# Reading a minibinder interface on threonylcarbamoyl-AMP synthase

The target is a bacterial threonylcarbamoyl-AMP synthase.

Target sequence: MKSPPGRVADIQRAADVLRAGGLVAFPTETVYGLGADAENHDAVARIFDVKGRPRSHPLIIHIRTSSQLREWADDVSAAAQLLSERFWPGPLTLVLRRGRRVSLVATGGGETVALRVPAHAVALELLGAFGGGIAAPSANRFGSVSPTRAAHVRDELGTAVDFVLDGGPCEVGIESTIVDVTGEGAVILRPGGVTREELEDVLGRTVQVGSRSPVRAPGQHALHYAPRARVMLVEPHDLVREAIRLAARGERVGVLLPGGTARVPGNVSMLVVPDSMMEYAHQLYDMLRELDRRGCNVIVASLPAEDRLGLAIADRLRRAAGPRGREAGREEVPQSGDDGRSLNW

Starting binder: MSPEEMMRTLERIFRTLRRAQQAIYDAIDETYEFARELRERRERGESTDLEDEMERMSYELSDEERGVEMAIYRMRRRVVRMMVEVSRRR

Computed backbone of the complex, before any changes:
């Protein structure tokens, strides 16, 4: 699709907004980010206010090239170098020891920094025109579904954002893989478009998905990636039965149904899940937004196979379901493997 | 062909695609700077008809370059998936 005339001017304007301490929503291959000059303390603080995001939750700093790693991080391990060489530009975020350049507001007061070189021409052009790092979480209100189109950002954040740089729909559709490389080895804090299998191939060893002891206030878990509708996870063979049961109780039911000829009553909203996990990831947030738009108050879904990209889709569905994912047929409790850092992304 | 030979070949292809991606980013950067300068001249009322036409053509070139960048990204991702398949079947 041909870009409209004046896109260079949009990038110039976005860079000027960043230099002036403003907020720019910008595209990546994963989701739209709400960006600020990573070195401008007040601008970064505004991100938290606009999103309603806790200040303890660190942001991802987007940089133009991997050669800038040592400008932002003090200790670049062999693992960090191998992963950046293989996957950047791309949907991979590395967590490293914080360097002097990083604002403590962007790190949430912590000793680590999250860095990424995005694989999107418009994002890289903006980074080049701006000449610095851009701190950016996803461009949605905290806890809600991430935006994959400029319209999503405009609808949700409106005039709270100083400029929206439109780069079209996001290719991947879900947030980047986050890998902690501060210790020995590498630990996945959030699965995403770079799969565990791909990381293991590069590193020549098993890579764990992060898990931590549950501590803190009992029964309080933040929902992430959540539509307004409640998400209920069931086994695939129970999807239609549960949707019918809930509709019979007067609920406005949506169902994410794997392909096939299964039928639902006309009073149940149904979307067919693509067979390709890549296409499913690309559409996941659009499907959740669509069921909300149809007025559903409950969405019934099942987890895909949890290998490769299916691991990331399953992670997002579990977080969207939250602690109330415990239902008849399949009981899922939000896992404490969503450590404070993976929940903050 | 042995899995080791396959892997060495895939690694060469990956490195070649990475160089191609760097080259397209360099072209994108140069096209951006050319277009930016032309736009600034037009906005100051200092541009010629040729410069205005070059500005418009630079936007079309930029669109084509971004398409190539995305294609190279997809090819890099595919090569990595092929590497994983070779590794899993050793």
């Amino acid at each position: 699709m041909k870009s409209p005339p004046g896109r260079v001017a949009d990038i110039q304007r976005a860079a000027d907004v960043l230099r002036a301490g403003g907020l720019v929503a910008f595209p990546t291959e994963t989701v739209y980010g709400l960006g600020a000059d990573a070195e401008n303390h007040d601008a970064v603080a505004r991100i938290f206010d606009v999103k309603g995001r806790p200040r303890s939750h660190p942001l991802i700093i987007h940089i133009r090239t991997s050669s800038q790693l040592r400008e932002w991080a003090d200790d670049v391990s062999a693992a960090a170098q191998l992963l950046s060489e293989r996957f950047w530009p791309g949907p991979l975020t590395l967590v490293l020891r914080r360097g002097r350049r990083v604002s403590l507001v962007a790190t949430g007061g912590g000793e680590t920094v999250a860095l990424r070189v995005p694989a999107h021409a418009v994002a890289l052009e903006l980074l080049g025109a701006f000449g610095g790092g851009i701190a950016a979480p996803s461009a949605n209100r905290f806890g809600s579904v991430s935006p994959t189109r400029a319209a999503h950002v405009r609808d949700e954040l409106g005039t709270a954002v100083d400029f929206v740089l439109d780069g079209g729909p996001c290719e991947v559709g879900i947030e980047s893989t986050i890998v902690d490389v501060t210790g020995e080895g590498a630990v996945i804090l959030r699965p995403g478009g770079v799969t565990r299998e791909e990381l293991e191939d590069v590193l020549g060893r098993t890579v764990q998905v992060g898990s931590r002891s549950p501590v803190r206030a009992p029964g309080q878990h933040a929902l992430h990636y959540a539509p307004r509708a409640r998400v209920m996870l069931v086994e695939p063979h129970d999807l239609v039965r549960e949707a019918i049961r809930l509709a019979a109780r007067g609920e406005r039911v949506g169902v994410l149904l794997p392909g096939g000829t299964a039928r639902v009553p006309g009073n149940v909203s149904m979307l067919v899940v693509p067979d390709s996990m890549m296409e499913y990831a690309h559409q996941l947030y659009d499907m959740l937004r669509e069921l909300d738009r149809r007025g559903c108050n409950v969405i019934v879904a099942s987890l895909p196979a949890e290998d490769r990209l299916g691991l990331a889709i399953a992670d997002r569905l579990r977080r969207a379901a939250g602690p109330r994912g415990r239902e008849a047929g399949r009981e899922e409790v939000p896992q404490s493997g969503d450590d404070g850092r993976s929940l903050n992304w | 062909m042995s899995p080791e030979e396959m892997m060495r070949t895939l690694e060469r292809i990956f490195r070649t695609l990475r160089r191609a991606q760097q080259a397209i980013y360099d072209a994108i950067d140069e096209t951006y700077e050319f277009a930016r300068e032309l736009r600034e001249r037009r906005e100051r009322g200092e541009s010629t008809d040729l410069e205005d036409e070059m500005e418009r053509m630079s936007y079309e070139l930029s669109d084509e370059e971004r398409g190539v960048e995305m294609a190279i990204y997809r090819m890099r991702r595919r090569v990595v998936r092929m590497m994983v398949e070779v590794s899993r079947r050793r």

Every structure and every effect on binding described here is computed, not measured.

## Helix 2 and the target's loops

Problem: The first trial changes binder Arg88 to Lys, near the end of helix 2, where the arginine only grazes target Glu197. Does it matter which residue supplies the positive charge?

Solution: The lysine is disfavored by the calculation, so the starting design remains the incumbent, the best so far. Lys88 lies near target Arg308, and repulsion may contribute.

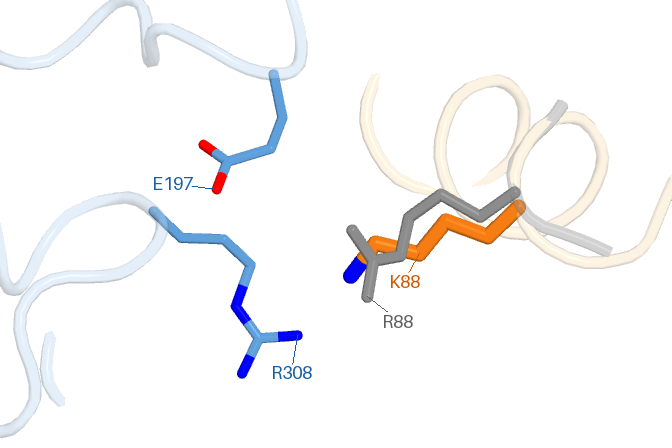
Arg88 to Lys, with the old side chain gray, the new one orange, and target Glu197 and Arg308 blue. These views use one predicted model apiece and draw its polar contacts as dashes; only those that persist from model to model count as bonds in the text.

Problem: Binder Tyr73 rests against target Pro91 and Ala119. What follows from Tyr73 to Val?

Solution: The variant is predicted to bind more weakly and is dropped. Val73 meets target Pro89 instead, and the binder shifts. Helix 1 finds new contacts, but its Tyr25 leaves target Pro89 and Leu124, and its Ile28 leaves target Glu125. The ring probably helps set the binder's position.

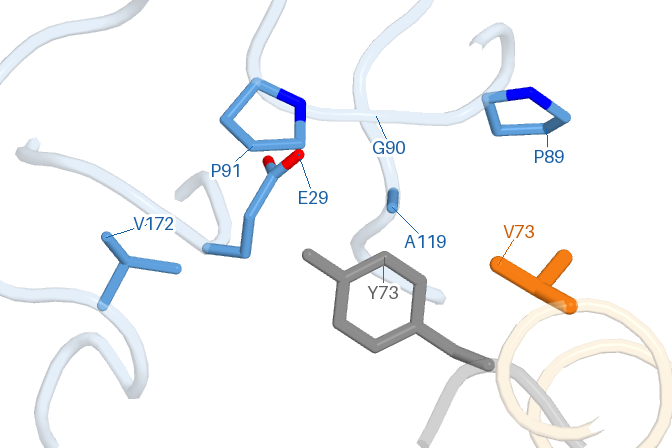
Tyr73 to Val, with target residues including Pro89, Pro91 and Ala119.

Problem: Binder Arg74 forms a salt bridge with target Glu171. How does Arg74 to Gln, polar but uncharged, fare?

Solution: The calculation strongly disfavors it. The binder can no longer be placed reliably, which suggests that the charge pair helps anchor it.

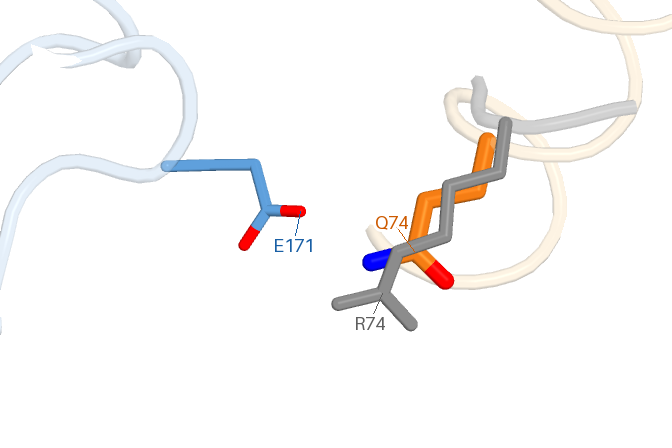
Arg74 to Gln, with target Glu171.

Problem: This trial pairs Tyr59 to Phe with Glu69 to Met. The tyrosine lies against target Pro5, Gly6 and Val8, and the glutamate against target Ala121. What does a more hydrophobic helix 2 do?

Solution: Predicted binding is much weaker, and the incumbent stays. Phe59 loses target Gly6, while Met69 spreads across target Ala119, Ala121 and Leu124. The contacts offer no clear explanation, and neither mutation can be blamed alone.

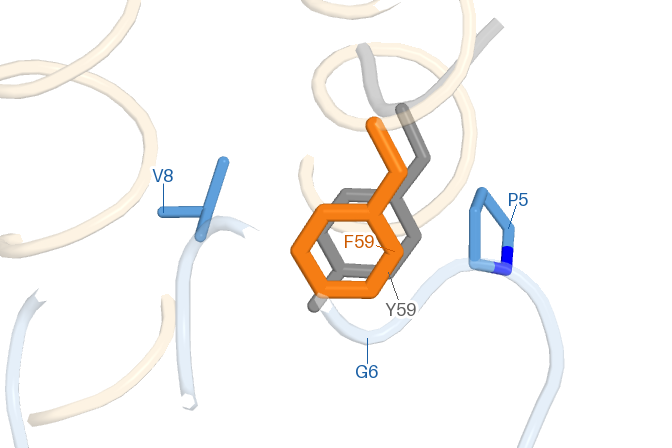
Tyr59 to Phe, with target Pro5, Gly6 and Val8.

## Helix 1 and its partner helix

Problem: On helix 1, binder Tyr32 covers target Val8, Ile11 and Ala129. What happens with Tyr32 to Gln?

Solution: The mutation is heavily disfavored by the calculation. Gln32 touches target Glu125 instead, and binder Tyr59 loses target Gly6. A smaller, polar amide is probably a poor cover for this nonpolar patch.

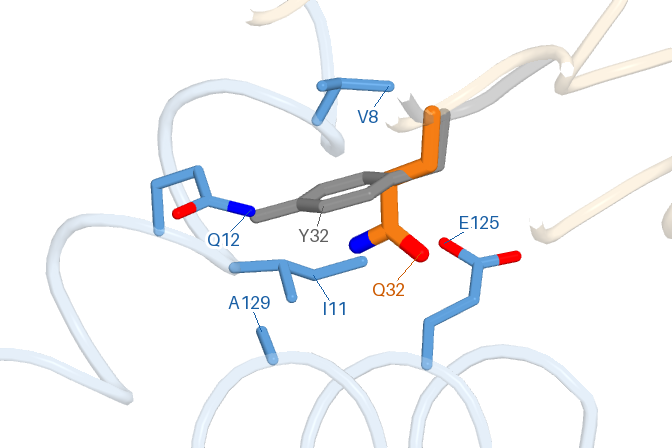
Tyr32 to Gln, with target Val8, Ile11, Gln12, Glu125 and Ala129.

Problem: Binder Arg36 leans on target Gln12, and binder Tyr73 on target Pro91 and Ala119. What comes of combining Arg36 to Tyr with Tyr73 to Ile?

Solution: Predicted binding is about the same, and neither mutation is kept. Tyr36 brushes target Arg19, Ile73 meets target Pro89, and the binder shifts, losing the same helix 1 contacts as with Val73. New contacts may compensate, including a hydrogen bond from binder Tyr32 to the backbone of target Ala129.

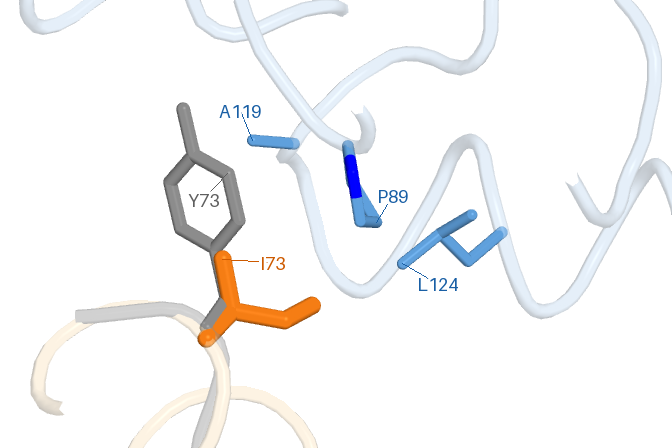
Tyr73 to Ile, with the old binder laid onto the new pose beside target Pro89, Ala119 and Leu124.

Problem: Arg36 to Ser shortens the binder side chain that reaches target Gln12. How does the design respond?

Solution: It is predicted to bind far more weakly, and no dependable arrangement of the complex emerges. The arginine's reach or charge may matter more than its modest contact suggests.

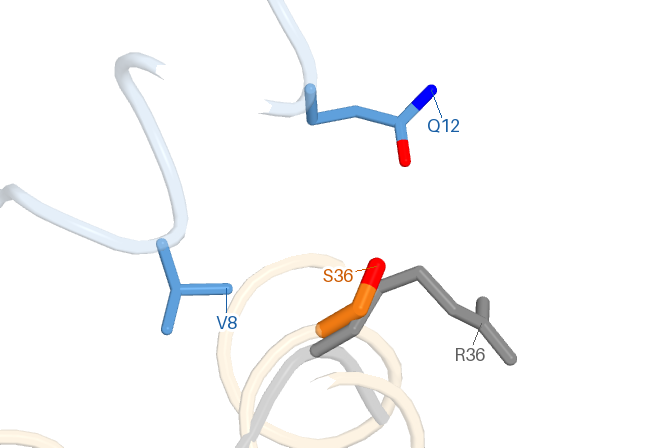
Arg36 to Ser, with target Val8 and Gln12.

Problem: On helix 2, binder Val84 sits against target Glu197 and Glu198. What does the extra carbon of Val84 to Leu bring?

Solution: The calculation strongly disfavors it. Leu84 keeps target Glu197 but loses Glu198, so the compact valine seems to fit this spot better.

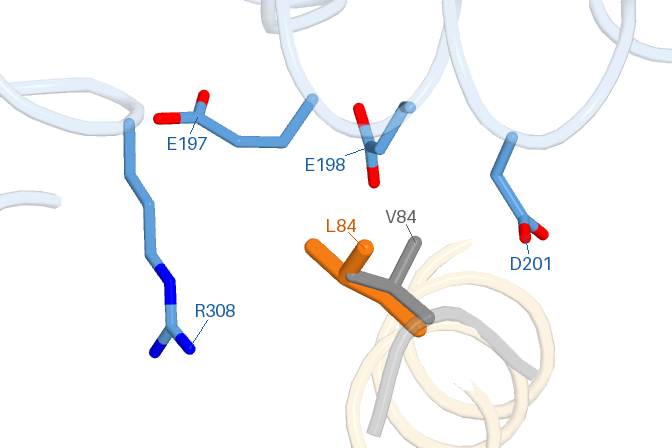
Val84 to Leu, with target Glu197, Glu198, Asp201 and Arg308.

Problem: On helix 1, binder Asp29 makes a salt bridge with target Arg64. What is the effect of Asp29 to Val?

Solution: Much weaker binding is predicted, and the binder's placement becomes uncertain. Valine cannot pair with the arginine's charge, so another anchor has probably been lost. The starting design is still the incumbent.

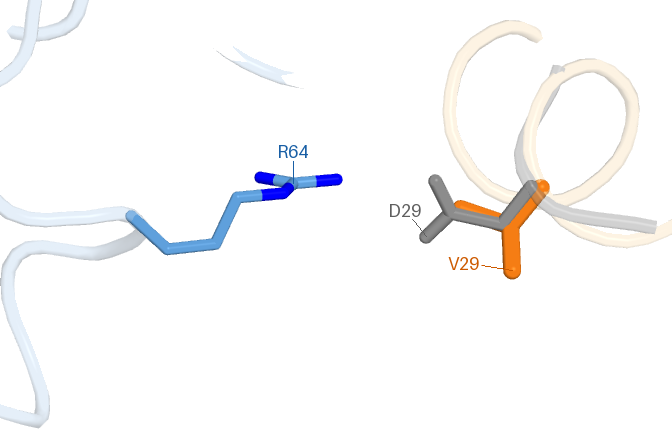
Asp29 to Val, with the variant laid onto the earlier design's pose beside target Arg64.

## The face toward the target's helices, and its periphery

Problem: Binder Val80, on helix 2, touches target Glu198. Val80 to Thr exchanges a methyl group for a hydroxyl. Which way does the prediction move?

Solution: The variant is predicted to bind more tightly and becomes the incumbent. Thr80 hydrogen-bonds to target Glu198 and nestles against target Arg86 and Phe87. Threonine likely suits the site because it keeps valine's branched shape while giving the carboxylate a partner.

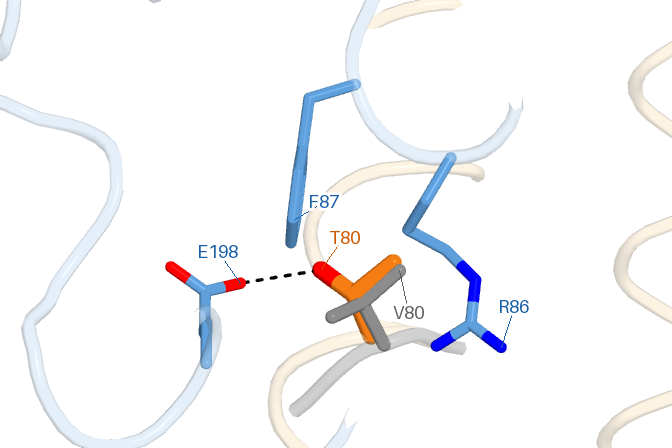
Val80 to Thr, with target Arg86, Phe87 and Glu198.

Problem: Binder Thr9, early in helix 1, has no consistent contact with the target. What does Thr9 to Val do?

Solution: The prediction is essentially unchanged, and the mutation is not kept. Val9 finds no lasting contact either, which probably explains the result, although binder Thr80 slips off target Arg86.

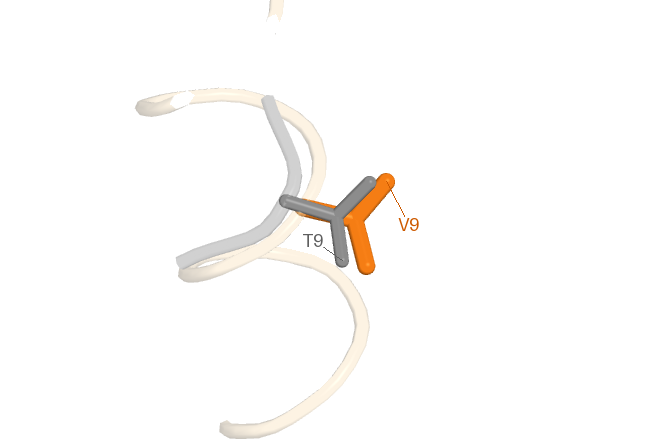
Thr9 to Val, with no target residue close enough to be drawn.

Problem: This trial makes Arg36 to Tyr alone, replacing the arginine that lies against target Gln12. How does it compare with the incumbent?

Solution: It is strongly disfavored by the calculation. Tyr36 still touches target Gln12, so contacts do not explain the loss. The earlier, neutral trial containing Tyr36 also had Ile73, Val80 and a shifted binder, so the effect may depend on context.

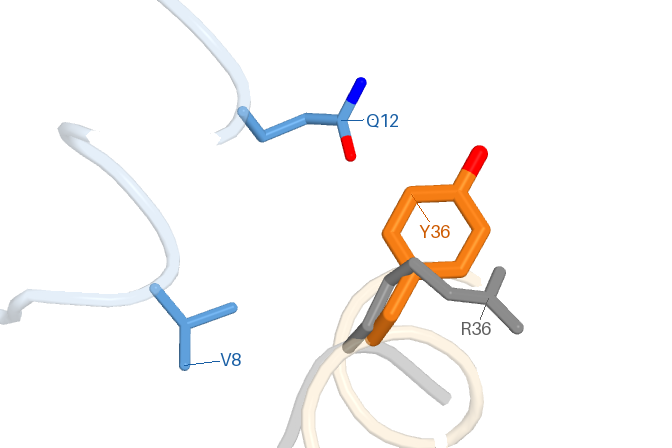
Arg36 to Tyr, with target Val8 and Gln12.

Problem: Binder Tyr25 contacts target Pro89 and Leu124, while binder Tyr59 now contacts target Gly6 and Val8. What results from Tyr25 to Met together with Tyr59 to Asp?

Solution: The calculation favors the pair, and both join Thr80 in the incumbent. Met25 retains target Leu124. Asp59 lies against target Arg7 and hydrogen-bonds to the backbone of Val8, while binder Arg66 picks up target Pro5 and Gly6. A short carboxylate plausibly suits an exposed backbone beside a positive residue, but the trial cannot apportion credit.

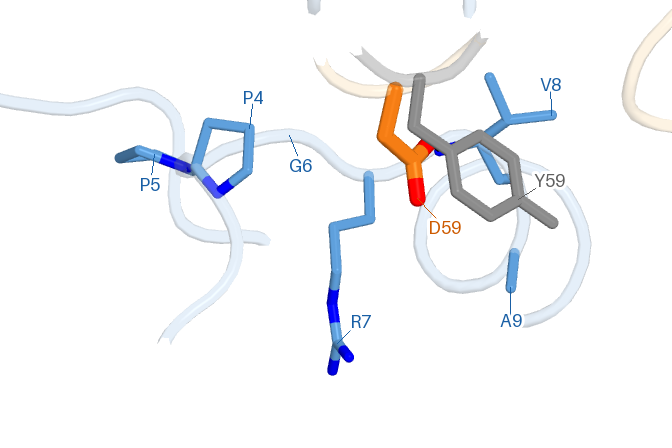
Tyr59 to Asp, with the target stretch from Pro4 to Ala9.

Problem: Binder Arg77 forms a salt bridge with target Glu198 and a hydrogen bond to the backbone of target Gly193. How does Arg77 to Ile fare?

Solution: It is predicted to bind much more weakly. Ile77 makes no persistent target contact, and binder Thr80 loses its hydrogen bond to target Glu198. The arginine appears to support a polar network that contacts gained elsewhere cannot replace.

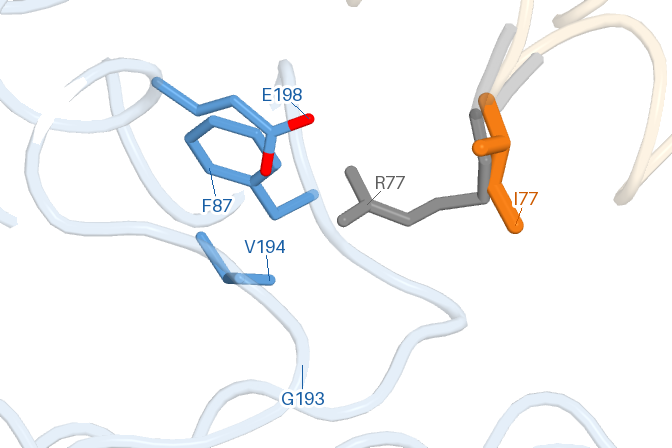
Arg77 to Ile, with target Phe87, Gly193, Val194 and Glu198.

Problem: Binder Ile28, on helix 1, presses against target Glu125. What does the ring introduced by Ile28 to Tyr change?

Solution: The calculation disfavors it, and the incumbent stands. Tyr28 keeps the same partner, but binder Met70 loses target Glu171, Thr80 loses its hydrogen bond, and binder Arg39 comes near the like-charged target Arg13. The added bulk may disturb the fit at a distance.

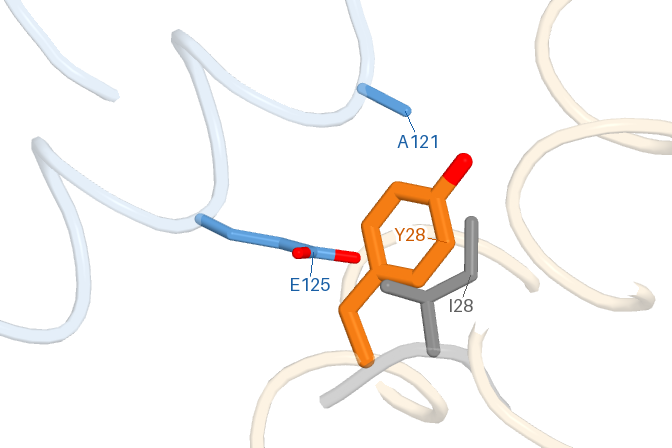
Ile28 to Tyr, with target Ala121 and Glu125.

Problem: Tyr32 to Phe removes the hydroxyl from the binder ring covering target Val8, Ile11 and Ala129. What is the outcome?

Solution: Tighter binding is predicted, and this variant becomes the incumbent. Phe32 keeps those partners and adds target Glu125, while binder Gln21 gains target Pro89. Taken with the glutamine trial, this suggests that the patch prefers a large nonpolar surface and has little use for the hydroxyl.

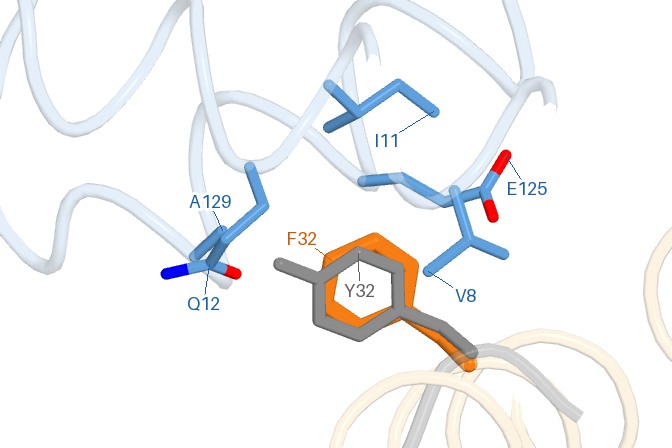
Tyr32 to Phe, with target Val8, Ile11, Gln12, Glu125 and Ala129.

Problem: Binder Ser87 hydrogen-bonds to target Asp201, and binder Arg88 now sits near target Arg308. What follows from Ser87 to Asp with Arg88 to Ile?

Solution: Predicted binding hardly moves, and the pair is not kept. Ile88 only skims target Arg308, ending a pairing of positive charges, but Asp87 gives up the hydrogen bond and sets a negative charge against target Asp201. The effects may cancel.

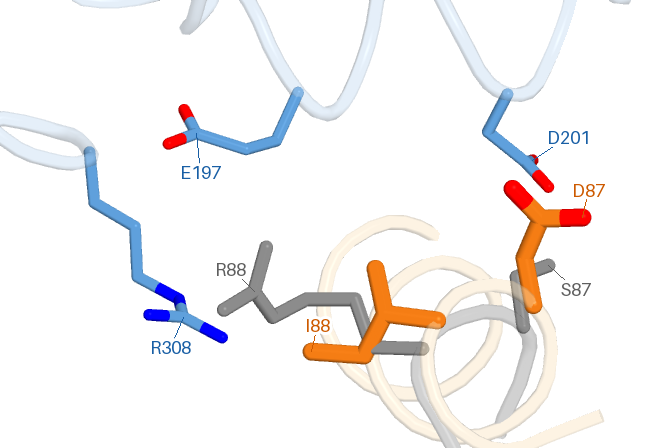
Ser87 to Asp and Arg88 to Ile, with target Glu197, Asp201 and Arg308.

## The whole interface

The best design carries Tyr25 to Met, Tyr32 to Phe, Tyr59 to Asp and Val80 to Thr. It is predicted to bind far more tightly than the start, and its interface is modelled with confidence.

Final binder: MSPEEMMRTLERIFRTLRRAQQAIMDAIDETFEFARELRERRERGESTDLEDEMERMSDELSDEERGVEMAIYRMRRRVTRMMVEVSRRR

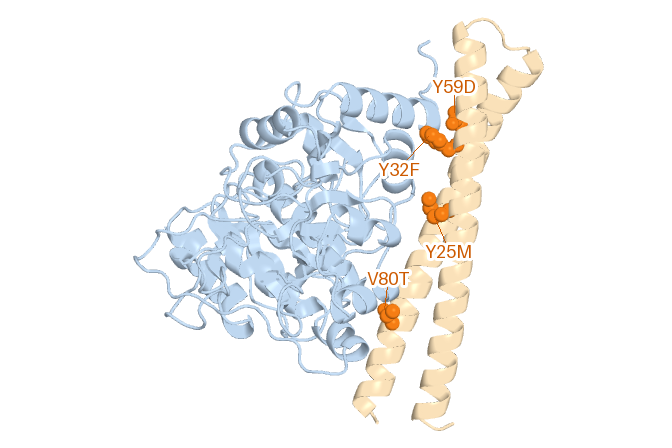
The final complex, with the target pale blue, the binder pale orange, and side chains that differ from the start as orange spheres.

The predictions favor a nonpolar ring at binder position 32, over target Val8, Ile11 and Ala129. They also favor complementary charges: binder Asp29, Arg74 and Arg77 facing target Arg64, Glu171 and Glu198, respectively. Near target Glu198, they prefer a small hydrogen-bond donor at binder position 80 and a compact valine at 84. Binder Met25 and Asp59 are favored as a pair. Arg36 is worth retaining, though its role is unclear, and Tyr73 appears to hold the binder's orientation.

The calculations argue against removing those salt bridges, putting a polar amide at position 32, or adding bulk at 28 or 84. Extra hydrophobicity alone is no dependable route to tighter predicted binding, because each side chain has to suit the part of the target it faces.